# Changing a minibinder against a winged helix-turn-helix regulator

The target is a winged helix-turn-helix transcriptional regulator from Streptomycetaceae.

Target sequence: MDSVNSPRGVAKAAGAVTSMQLEQGCTTRRVFDLIADKWMLSILCVLSEGTARYSALQRAVVGITPKVLTQHLRSLESSGLLTRTVYPVVPPHVEYELTDLGRSLRQALQPLLVWGESHLDEVEQAQSAHQQ

Starting minibinder: SPIEQAKRAAQFLLEIYAEVLVELGPPEEVQQAFAREIERFLDRIPRDDPRGQEIRRLFDEVERARRQ

Backbone model:
Amino acid sequence: MDSVNSPRGVAKAAGAVTSMQLEQGCTTRRVFDLIADKWMLSILCVLSEGTARYSALQRAVVGITPKVLTQHLRSLESSGLLTRTVYPVVPPHVEYELTDLGRSLRQALQPLLVWGESHLDEVEQAQSAHQQ
Amino acid sequence: SPIEQAKRAAQFLLEIYAEVLVELGPPEEVQQAFAREIERFLDRIPRDDPRGQEIRRLFDEVERARRQ
């Protein structure tokens, strides 16, 4: 199926974007993998509300372990989605804040998150009715 | 520089957008939100910038494919 309205048309265009990445040098990880992880999305959502300390992030992202949180924060920082600021006070503390790109990504993802919540509720309600 | 940052941002968002389209097939509202953000960064790039032109061309190709 080679219809311009088909997923194959989108996949072909996406392949052209991938070719651009390869021409620029070694790109070893798909950018999508950064946001496909639920922890990444949760961290972006929390930080969209403002600057946060590590402990506040850990409390807000329920179920995340310190190891996983630290790994994800490092990934987000290296991708340019947040900045990490160390305050030289006693006791010292670290704060995290979204960059302009991070805020832009979070805004672009907002309707996807809303859509997912709305459709999940509808599916769960339908599934509950059928299973009873 | 601001121009180099805008090029990296536009490319980053376009890469995510293309993958979101392929992997999720999202509703039009999601597509419009990504397109809007990509255009905001592209608008910061001089129109004669060769890299900016390449990013814009690929963005237009993605948009054409999803609408047709």

All structures and binding effects here are model predictions, and experiments might show something different.

## Helix 1 and the small side chains of helix 2

In terms of binding the target, E15S+E19M is predicted to leave the binder on par with the starting design, which remains our reference. Both changes remove a glutamate from binder helix 1. E15 lies against target V17, Q21 and V31 and hydrogen-bonds to Q21; serine keeps that bond but packs against target T28 instead. Binder M19 gives up a hydrogen bond to the backbone of target F32 and rests on T28, R29 and F32. The individual effects could be small or could cancel.

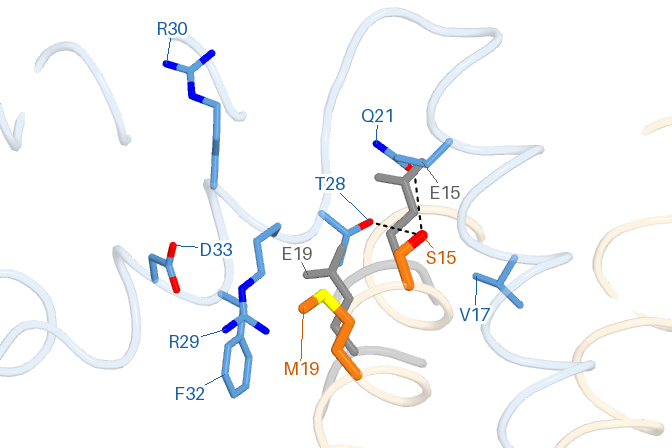
E15S+E19M near target V17, Q21, T28 and F32, with old side chains in gray, new ones in orange and target residues in blue. Here and below, any dashes link polar atoms that lie close in one sampled model; the text counts only contacts that most of the models share.

Predicted binding after L13F is greatly reduced. Binder L13, in helix 1, nestles against target L101 and L105. With phenylalanine, the complex cannot be modelled with confidence, so there are no new contacts to interpret. A rigid ring may simply fit this spot badly.

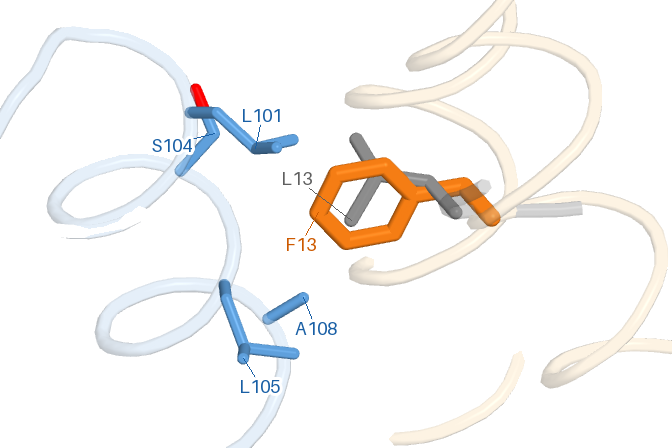
L13F beside target L101, S104, L105 and A108.

With A33G+Q68L in place, the target is expected to be engaged less well than by the reference. Binder A33, in helix 2, sits on target A108 and P111, whereas glycine only grazes A108. Position 68, at the binder's tip, makes scant contact either way. Losing a methyl group and some helix stability at 33 is a plausible cause, though the pair does not isolate it.

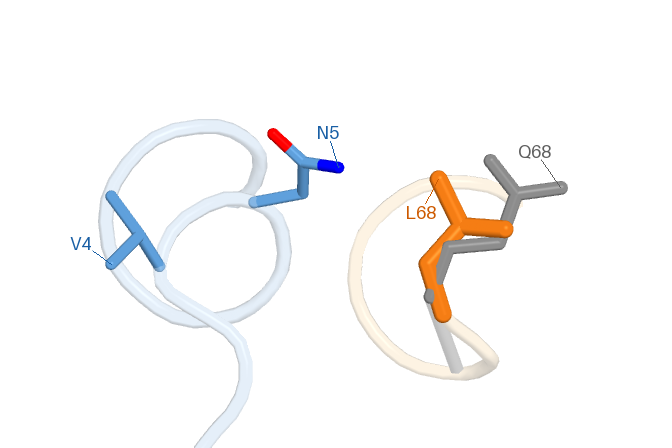
Q68L near target V4 and N5.

The L13H substitution lowers predicted affinity. Histidine still meets target L101 and L105, and adds packing and a hydrogen bond with S104. That bond probably cannot repay the cost of putting a polar ring against two leucines. Together with L13F, this suggests that binder position 13 prefers an aliphatic side chain.

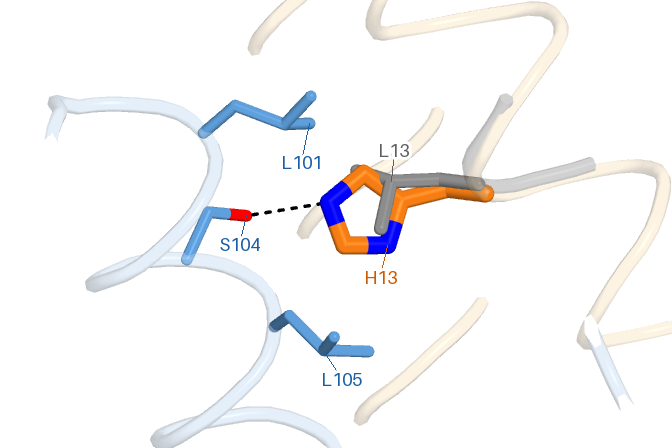
L13H among target L101, S104 and L105.

The sequence containing E15A is predicted to bind more tightly, and becomes the reference. Alanine loses the hydrogen bond to target Q21 and the contacts with V17 and V31, but still touches Q21, which binder Q11 now packs against too. The likely benefit is removing a charge from beside two valines, perhaps helped by alanine's preference for helices.

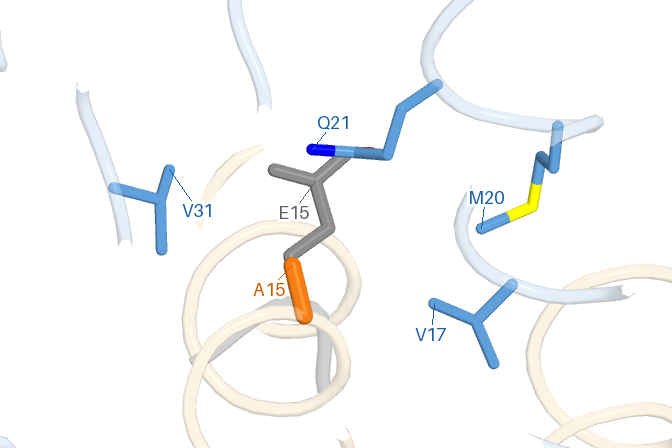
E15A with target V17, M20, Q21 and V31.

## Around the target's hydrophobic patches

For target binding, F34Y presumably makes the binder far inferior to the reference. F34, in binder helix 2, rests on target A108, in a leucine-rich stretch of helix. The mutant yields no reliable bound structure. Tyrosine adds only a hydroxyl, which may find neither room nor a hydrogen-bonding partner in such oily surroundings.

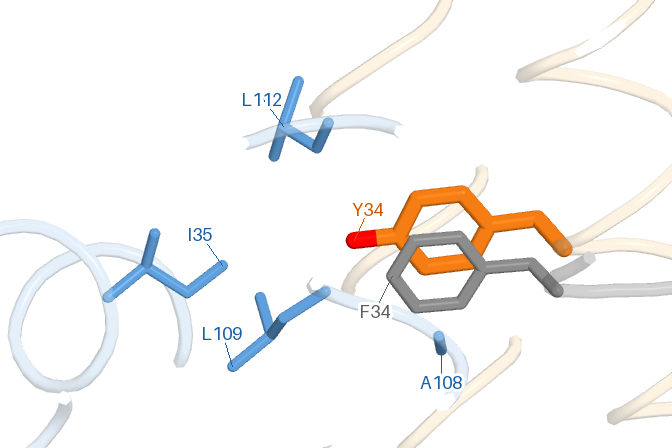
F34Y with target I35, A108, L109 and L112.

Computed binding after E23F is reduced, tentatively. Position 23 of binder helix 1 contacts target F32 as either glutamate or phenylalanine, so the ring finds no additional partner. Elsewhere, binder R40 loses its hydrogen bond to target S104. That may reflect a shift across the interface, but the local contacts do not explain the drop.

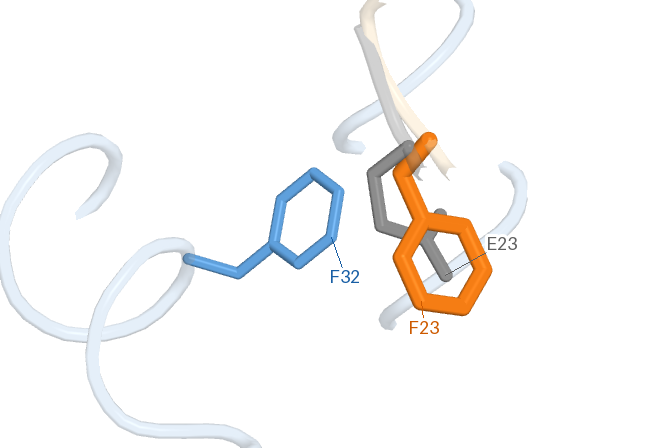
E23F next to target F32.

With A15V in place, the modelled binder engages the target about as well as the reference, so alanine stays. Valine reaches target V17 and V31 as well as Q21, while binder Q11 loses its packing against Q21. This trade may roughly balance, and it suggests that position 15 accepts more than one small nonpolar residue.

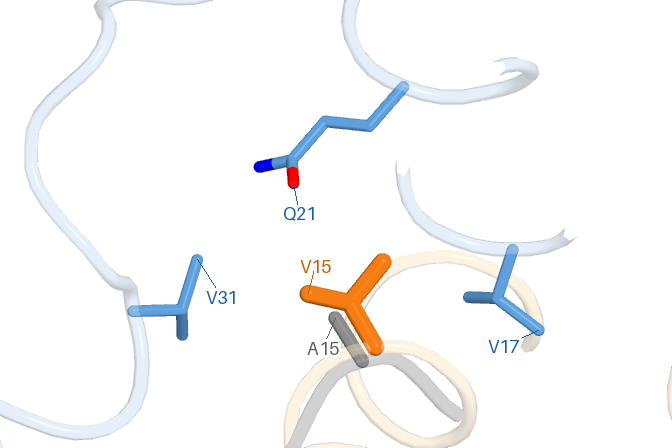
A15V against target V17, Q21 and V31.

The A9G substitution enhances predicted affinity and joins E15A in the reference. Binder A9, in helix 1, presses on target L101, while glycine hardly reaches it. The contacts do not account for this gain, especially since glycine usually destabilizes helices. Removing the methyl group might let neighboring side chains settle more comfortably.

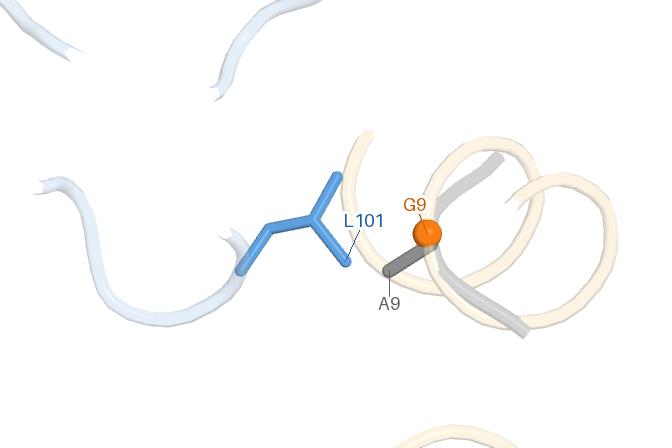
A9G beside target L101.

## Along helices 2 and 3

The sequence containing I55V is expected to bind with about the same tightness, and the reference keeps isoleucine. Both residues pack against target M20 from binder helix 3. Valine retains the branched, hydrophobic shape, and the extra carbon of isoleucine appears to matter little.

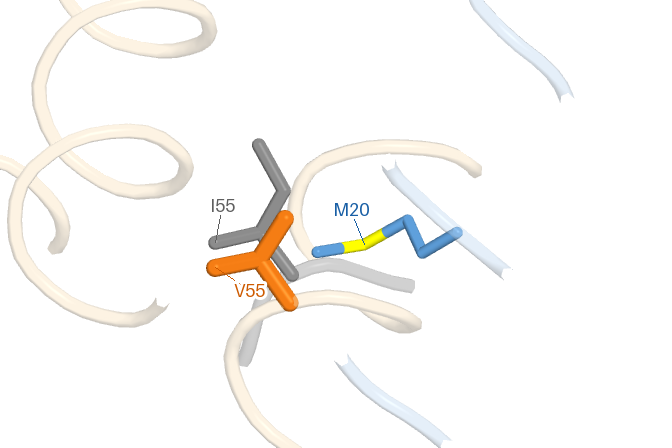
I55V next to target M20.

As a partner for the target, the F41E+Q68S mutant is predicted to be far inferior to the reference. F41, in binder helix 2, covers target D100, L101 and S104, and the terminal Q68 touches target S3. No dependable binding pose emerges for the mutant. F41E is the likelier cause, since it replaces a hydrophobic ring with a negative charge near an aspartate, but neither change is tested alone.

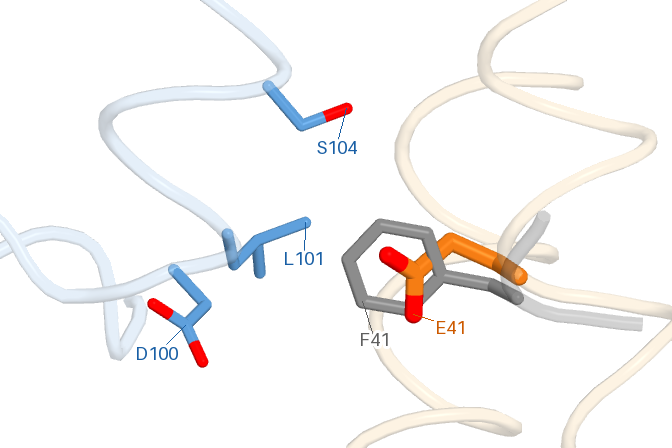
F41E with target D100, L101 and S104.

Predicted binding after A33S is essentially unchanged, so the reference stands. Serine preserves alanine's packing on target A108 and P111 and adds hydrogen bonds to the backbone of Q107 and A108. Binder E37 also gains contact with A108. The new bonds may only just pay for taking the hydroxyl out of water.

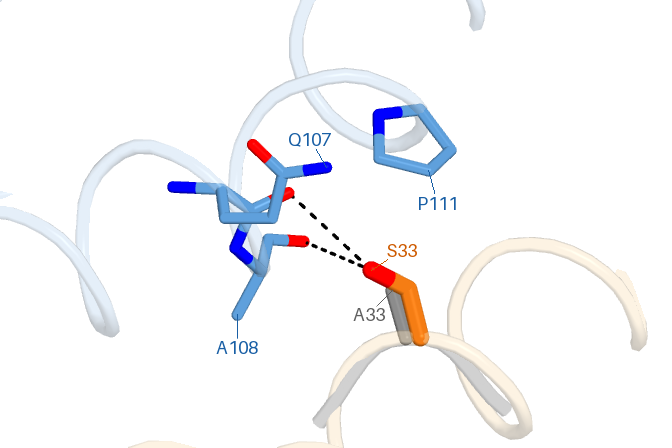
A33S against target Q107, A108 and P111.

With V30M+R40E in place, the target is expected to be engaged much worse than by the reference. Both changes are in binder helix 2. Methionine keeps valine's contacts with target P111 and L112. R40, however, forms a salt bridge with target D100 and a hydrogen bond with S104, and glutamate holds no lasting contact. Elsewhere, binder F34 gains target L105 and binder P27 loses target W115. Charge reversal near D100 probably hurts, although M30 may share responsibility.

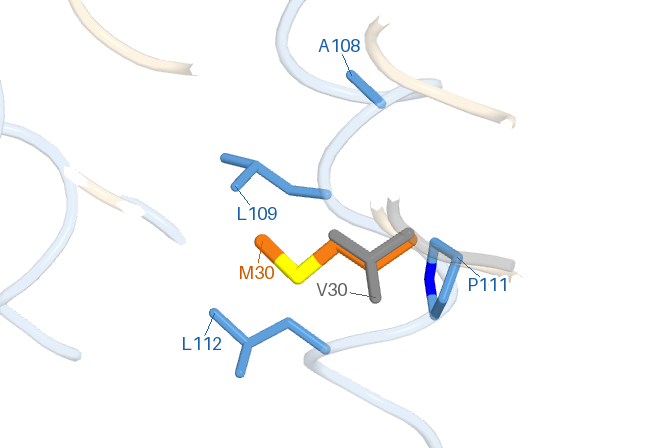
V30M with target A108, L109, P111 and L112.

The A33L substitution reduces computed affinity. Leucine keeps target P111 but loses A108, and the effects spread: binder I16, E19 and F41 lose their packing on target L105, F32 and S104, respectively. New contacts, from binder F12 to target L105 and binder P26 to target W115, apparently do not compensate. Since serine is tolerated here, bulk is the likely problem, nudging the helices out of position.

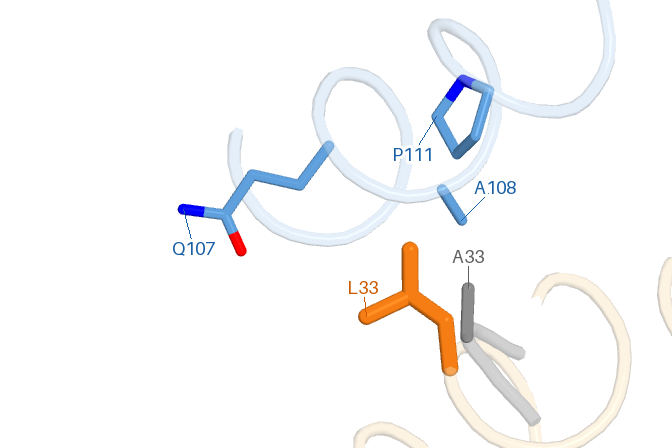
A33L near target Q107, A108 and P111.

## Where helices 3 and 1 meet the target

The sequence containing L58F is predicted to bind more loosely. In binder helix 3, leucine and phenylalanine both meet target A16, V17 and M20. The ring thus adds bulk without new partners, while binder E19 loses a hydrogen bond to the backbone of target V31. The larger residue may be disturbing the fit elsewhere.

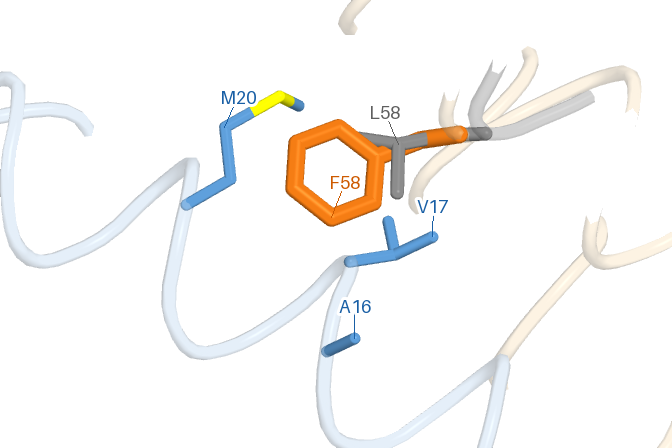
L58F against target A16, V17 and M20.

In terms of predicted binding, I16M+R66L makes the binder superior to the reference, and both changes are kept. In binder helix 1, M16 retains isoleucine's contacts with target V31 and L105 but not I35. In helix 3, R66 only brushes target V10, whereas leucine packs against it, and binder V22 loses its own contact with V10. Leucine is a natural partner for valine, and flexible methionine may ease the fit, but either or both could supply the gain.

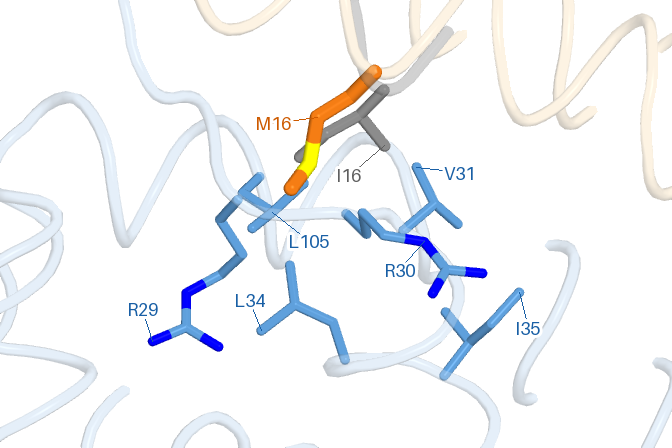
I16M with target V31, L34, I35 and L105.

## What the target wants from a binder

The best design overall carries A9G+E15A+I16M+R66L. It is predicted to bind far better than the starting design, with a confidently modelled interface.

Final sequence: SPIEQAKRGAQFLLAMYAEVLVELGPPEEVQQAFAREIERFLDRIPRDDPRGQEIRRLFDEVERALRQ

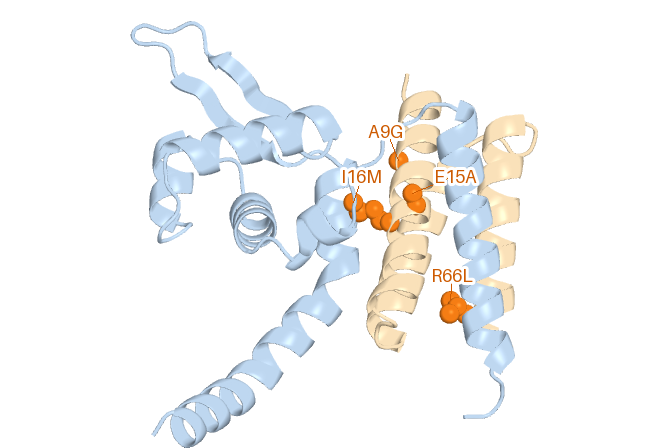
The final complex, with the target in pale blue, the binder in pale orange and side chains that differ from the start as orange spheres.

The predictions favor close-fitting hydrophobic coverage of the target helix running from L101 to L112. Binder F12, L13, M16, L24, V30, F34 and F41 provide it. Leucine at 13 and phenylalanine at 34 look particularly worth keeping, and position 33 suits a small alanine or serine against target A108 and P111.

At the polar edge of that surface, the modelled interface pairs binder R40 and R44 with target D100, and binder E37 and R40 with target S104. Binder E19 and Q11 supply further polar links, to target R30 and to Q21 and Q24, respectively.

Along the target's N-terminal helix, the predictions favor mostly nonpolar partners: alanine or valine at binder position 15, isoleucine or valine at 55, and leucine at 58. Leucine at 66 is favored too, with the caveat that it arrives together with M16. Across from target L101, binder position 9 does better as glycine than as alanine.

The predictions argue against rings at binder positions 13, 23 and 58, tyrosine at 34 and leucine at 33. Negative charges at 40 or 41, near target D100, also look risky, though that evidence comes from paired changes. Throughout, fit appears to matter more than added bulk or extra hydrogen bonds.